# Substitutions in a nanobody against a DUF2262 protein

The target was a DUF2262 domain-containing protein from Myroides.

Target sequence: MTITVKDFEVADYDQDVLQMDLAHGEEEITIAIHNMDDNLEGLLADVNTIVSDLQAFDQRGKRLIVDELYDAYCEDGSITDEAFMQGLNLISLYFTGDTAVEFMYEGGDLFGGHFLTIEMANGQFDDGVCIDG

Starting nanobody, numbered sequentially like the target: EVQLVESGGGLVQAGGSLRLSCAASGSLSGTLYMGWYRQAPGKQRVVVASIFFLGYTMYSNSVKGRFTISRDNAKNTVYLQMNSLKPEDTAVYYCWLKKSRGPDYWGQGTQVTVSS

Every structure and binding outcome described here was computed, and none was measured.

## Round 1: Y56S/W96F

The nanobody's Tyr56, in CDR2, lay against target Ile91 and Phe115, while its Trp96, in CDR3, grazed target Gly133. With Y56S/W96F, predicted affinity fell sharply, and the starting design remained the template. The variant could not be placed reliably on the target. Serine is probably too short to cover that hydrophobic pair, although the smaller ring at position 96 may also have mattered.

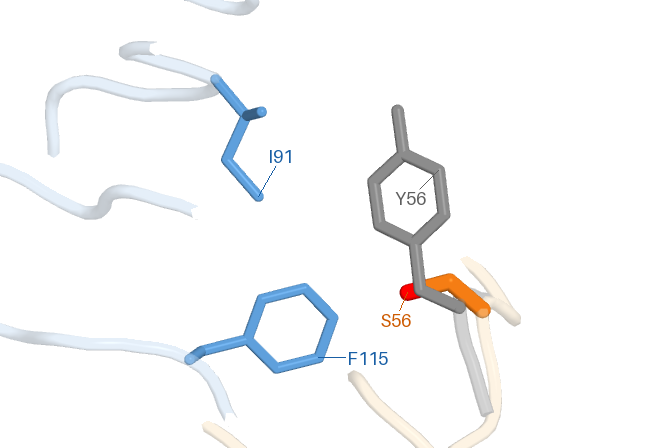
Y56S overlaid on the earlier pose near target Ile91 and Phe115, with the old side chain gray, the new one orange and target residues blue. Dashes in these pictures mark polar contacts in a single prediction; only those that persist from model to model count as bonds in the text.

## Round 2: T31I

Thr31, in the nanobody's CDR1, made only marginal contact with target Asp14. T31I was predicted to impair binding and was set aside. No dependable pose emerged. So faint a contact explains little, but exchanging a hydroxyl for hydrocarbon may have disturbed the loop or its hydration.

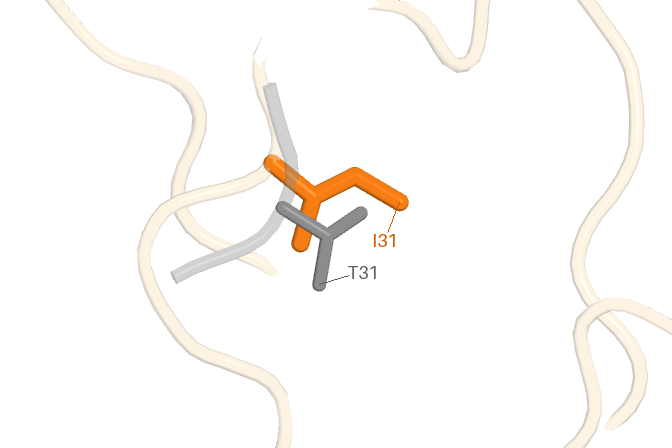
T31I, with no target residue near enough to be drawn.

## Round 3: G30S/Y59R

The backbone of the nanobody's Gly30, in CDR1, hydrogen-bonded to target Asp14 and His34, and Tyr59 in CDR2 brushed target Gly112. The G30S/Y59R variant was predicted to bind more weakly, so the template stood. Its position on the target was uncertain. Glycine permits backbone angles that other residues resist, which may have mattered here, but the arginine could equally have been responsible.

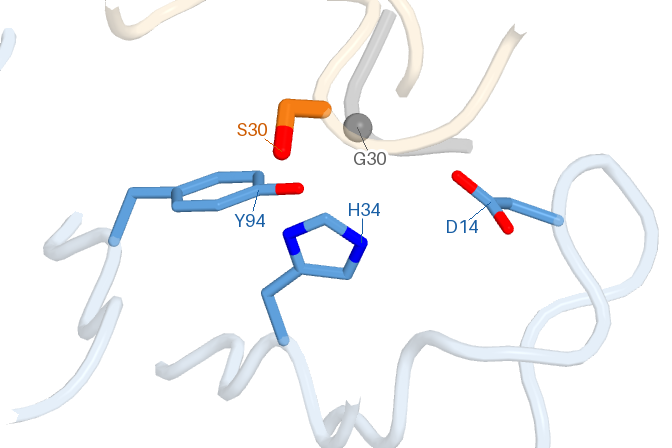
G30S overlaid on the earlier pose, with target Asp14, His34 and Tyr94.

## Round 4: Y56K/M58A

Both substitutions fell in CDR2, where Tyr56 rested on target Ile91 and Phe115, and Met58 on target His114 and Gly133. Predicted affinity rose with Y56K/M58A, which became the template.

Lys56 formed a salt bridge with target Glu106, and Ala58 settled against target Gly113 and Phe115. The nanobody also gained hydrogen bonds from Ser50 to the backbone of target Gly113 and from Ser29 to target Asp14, while its Leu32 reached target Met104. Lysine, unlike serine, offers a long hydrocarbon stem and a charge suited to this acidic target, and alanine may have let the strand approach more closely. Their contributions could not be separated.

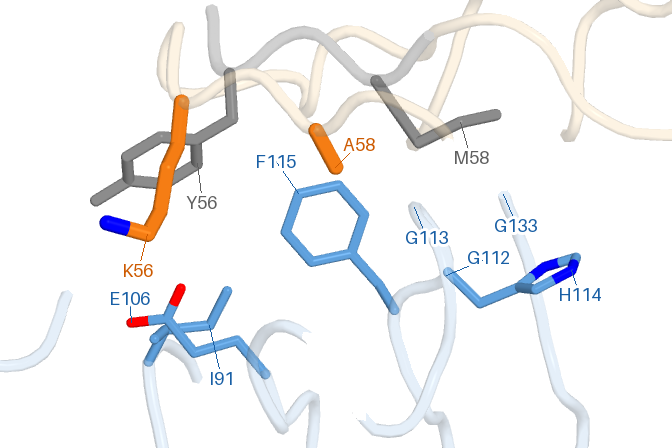
Y56K/M58A among target Ile91, Glu106, Gly113, His114, Phe115 and Gly133.

## Round 5: S29K/F52Q

Ser29 in CDR1 hydrogen-bonded to target Asp14, Asp16 and His34. Phe52 in CDR2 covered target Ile91, Ser92, Met104 and Phe115. S29K/F52Q was expected to hurt binding severely and was discarded. The model found no convincing pose. Lysine might seem a natural partner for aspartates, but it probably cannot reproduce the close bonds of a small hydroxyl. Glutamine also brought a polar amide to a largely hydrophobic patch.

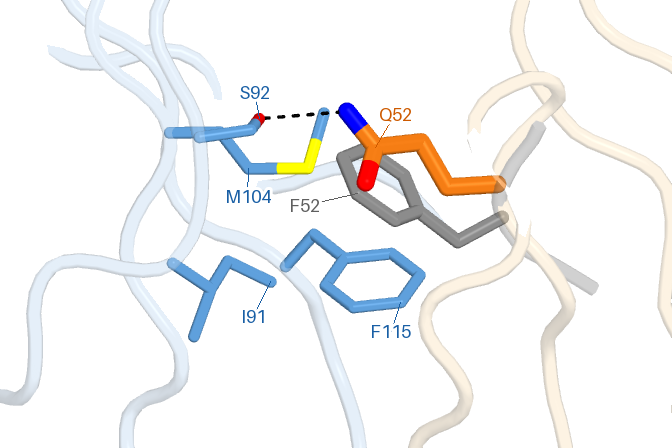
F52Q beside target Ile91, Ser92, Met104 and Phe115.

## Round 6: L28F/G30E

In CDR1, Leu28 scarcely reached target Asp14, to which the Gly30 backbone was hydrogen-bonded. L28F/G30E was far inferior by the score, and the template was kept. The complex could not be modelled with confidence. Glutamate would add negative charge near an aspartate as well as restricting the backbone, though the bulkier residue at position 28 may have shared in the loss.

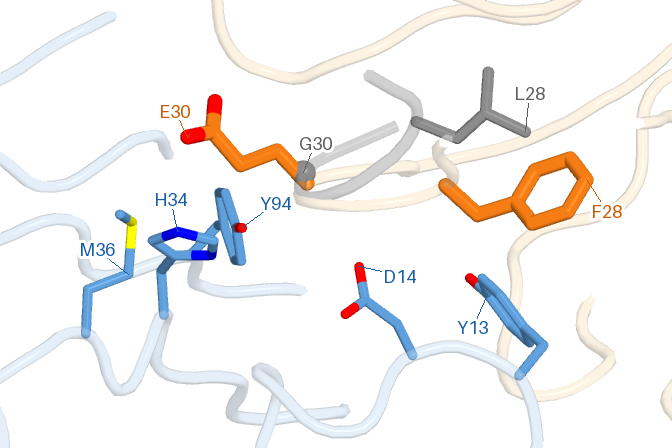
L28F/G30E near target Tyr13, Asp14, His34, Met36 and Tyr94.

## Round 7: L28F/K56G

Here the substitution of the nanobody's Leu28, at the fringe of target Asp14, was paired with one at Lys56, the salt-bridge partner of target Glu106. L28F/K56G was predicted to bind much more weakly and was dropped. No reliable pose was obtained. Glycine removed both the charge and the stem at position 56, a plausible cause, but L28F had now appeared in two unfavorable pairs and remained suspect too.

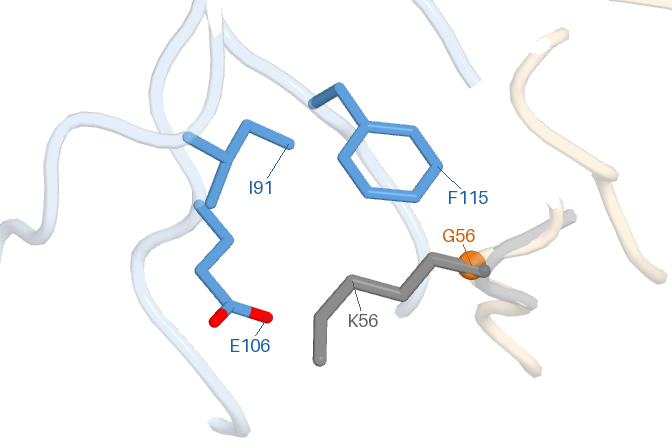
K56G overlaid on the earlier pose, with target Ile91, Glu106 and Phe115.

## Round 8: F52W/Y59E

The nanobody's Phe52 sat on target Ile91, Ser92, Met104 and Phe115, and its Tyr59 lightly touched target Gly112 and Gly113. F52W/Y59E brought a steep fall in predicted affinity, leaving the template unchanged. The binding mode was unresolved. Tryptophan may have been too large for the site, and glutamate added negative charge against an already acidic protein.

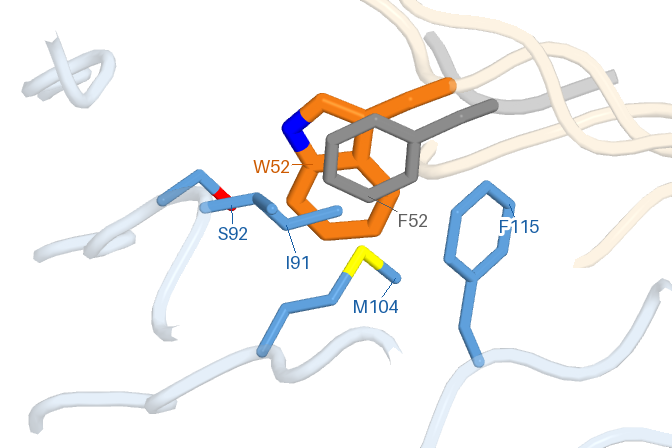
F52W with target Ile91, Ser92, Met104 and Phe115.

## Round 9: T31L/F52S

This pair replaced the nanobody's Thr31, at the edge of target Asp14, and its Phe52, on the patch around target Met104 and Phe115. T31L/F52S was predicted to impair binding greatly and was not retained. It yielded no trustworthy pose. Losing the aromatic ring was an obvious candidate, but leucine at position 31 resembled the isoleucine that had been unfavorable alone, so the serine could not be judged.

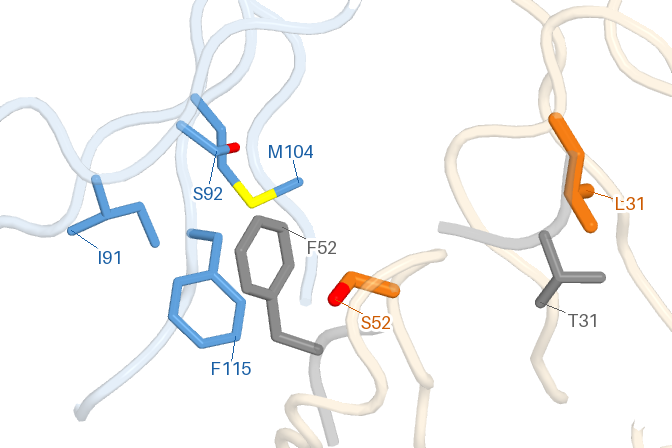
T31L/F52S, shown with target Ile91, Ser92, Met104 and Phe115.

## Round 10: L54N

Leu54, in CDR2, leaned on target Tyr13 and Thr30. The L54N variant was predicted to bind more tightly and was adopted as the template.

Asn54 stayed against target Thr30 and now hydrogen-bonded to it, and the neighboring Phe53 also came to rest on that threonine. An amide can engage a hydroxyl as leucine cannot. This apparently outweighed losing the bond from the nanobody's Ser29 to target Asp14 and the contact of its Arg101 with target Ala100.

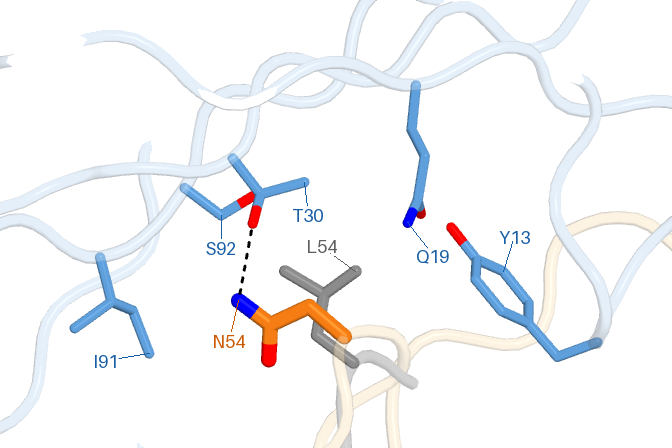
L54N near target Tyr13, Gln19, Thr30, Ile91 and Ser92.

## Round 11: F52S/K98R

The nanobody's Phe52 still spanned target Ile91, Ser92, Met104 and Phe115, while Lys98 in CDR3 lay against target Asp132. F52S/K98R was expected to help binding, and both substitutions were carried forward.

Arg98 formed a salt bridge with target Asp132, perhaps because its broad guanidinium group met the carboxylate more readily. Ser52 retained contact with target Phe115. The nanobody's Lys56 left target Glu106 for Phe115, and its Ser29 regained the bond to target Asp14. Neither substitution was isolated, but the ring at position 52 was evidently dispensable in this setting. That cast more suspicion on T31L in round 9, although the templates differed.

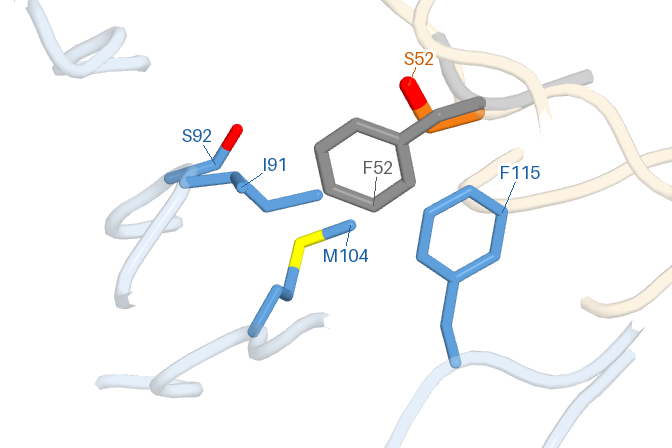
F52S beside target Ile91, Ser92, Met104 and Phe115.

## Round 12: Y33V/D104E

Tyr33 in CDR1 contacted target Met104, Phe115 and Asp132 and hydrogen-bonded to target Thr117. The nanobody's Asp104, in CDR3, had no persistent partner on the target. Y33V/D104E was superior by the score and became the template.

Val33 kept the contacts with target Phe115 and Asp132, and Glu104 remained free of the target. The nanobody's Arg98 added packing against target Asp132, while its Phe53 lost touch with target Met104. A compact residue at position 33 may have given the arginine room, though an indirect effect of Glu104 could not be excluded.

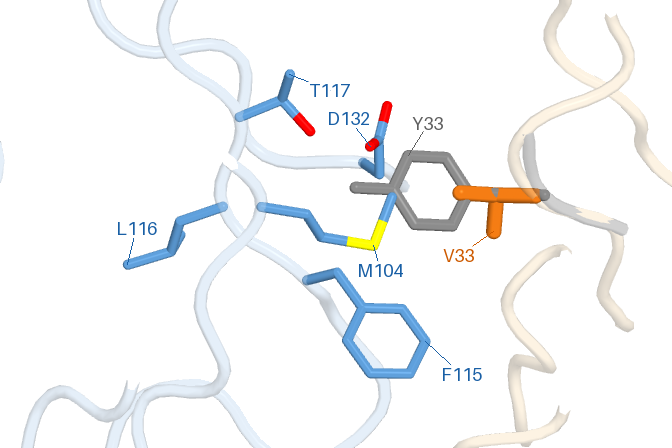
Y33V with target Met104, Phe115, Thr117 and Asp132.

## Round 13: S52W

In this template, the nanobody's Ser52 touched target Met104 and Phe115. Predicted affinity dropped markedly with S52W, and serine was retained.

Trp52 extended to target Thr117 and Asp132, and the nanobody's Gly30 gained a backbone bond to target His34. However, its Val33 lost target Phe115 and Asp132, and its Ser29 lost the bond to target Asp14. The indole seems to have crowded out a neighbor, showing how a residue can touch more of the target while worsening the overall fit.

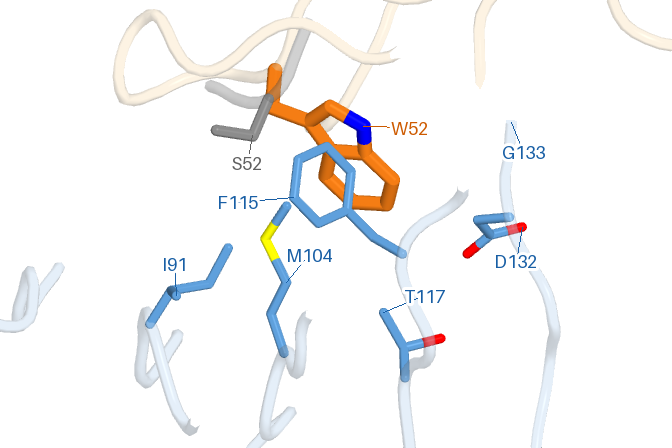
S52W among target Met104, Phe115, Thr117 and Asp132.

## Round 14: G30A/S52N

The nanobody's Gly30 bonded through its backbone to target Asp14, and its Ser52 met target Met104 and Phe115. G30A/S52N was predicted to bind more weakly and was not taken further.

Both new residues preserved those contacts. The nanobody's Asn54 even gained a hydrogen bond to target Gln19, and its Lys56 a salt bridge to target Glu106, but Ser29 lost its bond to target Asp16. The contacts give no clear explanation; strain in CDR1 or an amide on a hydrophobic patch could have contributed.

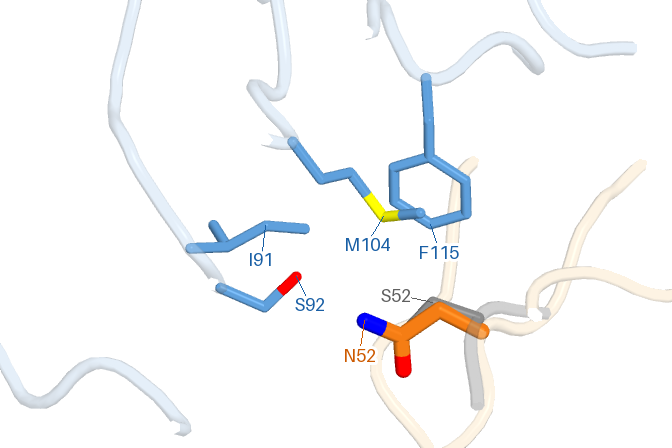
S52N near target Ile91, Ser92, Met104 and Phe115.

## Round 15: G30H/S100R

Along with the nanobody's Gly30, bonded to target Asp14, this round altered Ser100 in CDR3, which rested on target Tyr94 and hydrogen-bonded to target Glu102. G30H/S100R was inferior by the score, so the template stayed.

Arg100 kept the tyrosine contact and made a salt bridge with target Glu102. His30, however, lost the backbone bond and only skimmed target His34, while the nanobody's Ser29 lost its bonds to target Asp14, Asp16 and His34. Disruption of CDR1 probably outweighed anything the arginine offered.

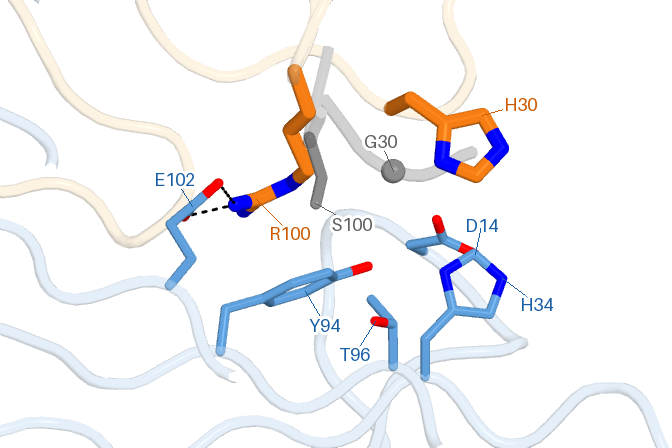
G30H/S100R with target Asp14, His34, Tyr94 and Glu102.

## Round 16: T31K/S100D

The nanobody's Thr31 bordered target Asp14, and its Ser100 engaged target Tyr94 and Glu102. T31K/S100D was expected to hurt binding badly and was rejected. No credible pose was found. Aspartate would face the like charge of target Glu102, and lysine was another departure from a threonine that may support the shape of CDR1.

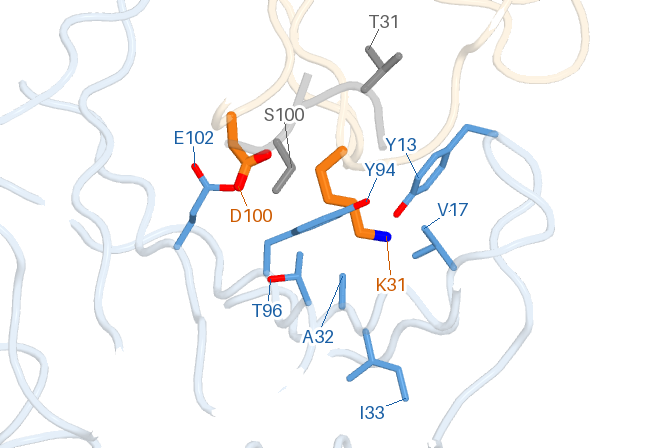
T31K/S100D overlaid on the earlier pose, with target Tyr13, Ala32, Tyr94, Thr96 and Glu102.

## Round 17: L32Y

Leu32 in CDR1 nestled against target Tyr94. With L32Y the nanobody was predicted to bind far more weakly, and the leucine was kept. The variant adopted a different pose, in which Tyr32 had no lasting target contact. The larger, rigid ring probably did not fit where leucine had.

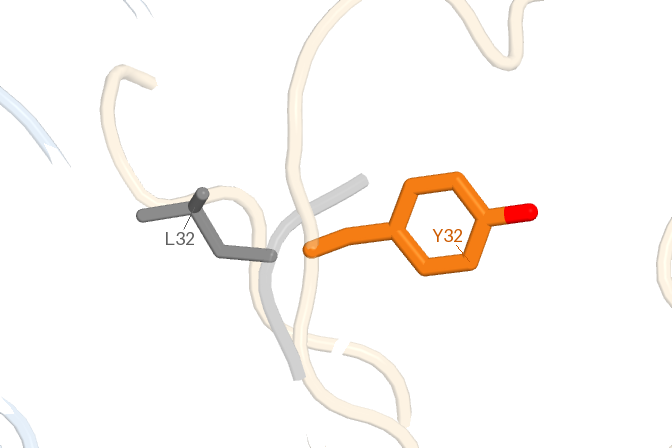
L32Y, with the previous binder overlaid on the new pose and no target residue near enough to be drawn.

## What the predictions favor

The best design was the template from round 12, carrying Y33V/F52S/L54N/Y56K/M58A/K98R/D104E. It was predicted to bind far more tightly than the starting nanobody, with a confidently modelled interface.

Its sequence: EVQLVESGGGLVQAGGSLRLSCAASGSLSGTLVMGWYRQAPGKQRVVVASISFNGKTAYSNSVKGRFTISRDNAKNTVYLQMNSLKPEDTAVYYCWLRKSRGPEYWGQGTQVTVSS

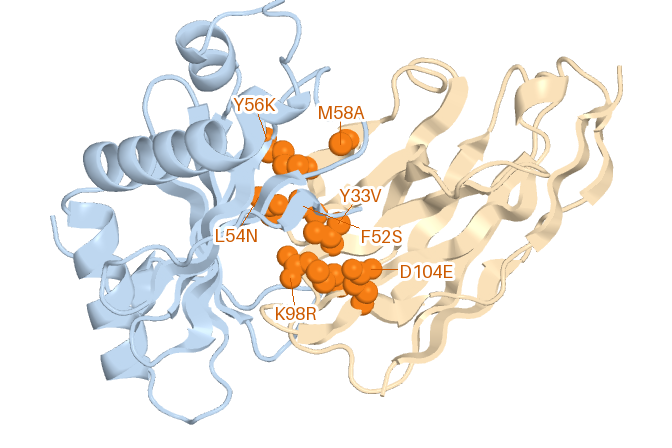
The final complex, with the target pale blue, the nanobody pale orange and side chains that differ from the start as orange spheres.

On the target's strands, the predictions favored compact side chains at nanobody positions 33, 52 and 58 around target Phe115, with a long lysine at 56 lying across that ring and target Ile91. The nanobody's Leu32 and Phe53 covered target Tyr94, and its Asn54 supplied hydrogen bonds to target Thr30 and the Ile91 backbone.

The acidic surroundings favored well-placed basic and hydroxyl groups. The nanobody's Arg98 paired with target Glu102 and Asp132, its Arg101 with target Glu119, and its framework Lys64 with target Asp109, while its Ser100 bonded to target Glu102. In CDR1, the preference was to keep Ser29, Gly30 and Thr31, preserving the bonds to target Asp14, Asp16 and His34.

The clearest things to avoid, each tested alone, were tryptophan at nanobody position 52, tyrosine at 32 and isoleucine at 31. Paired substitutions also argued, less firmly, against any side chain at 30, a very short residue at 56 and new negative charge near the target's carboxylates.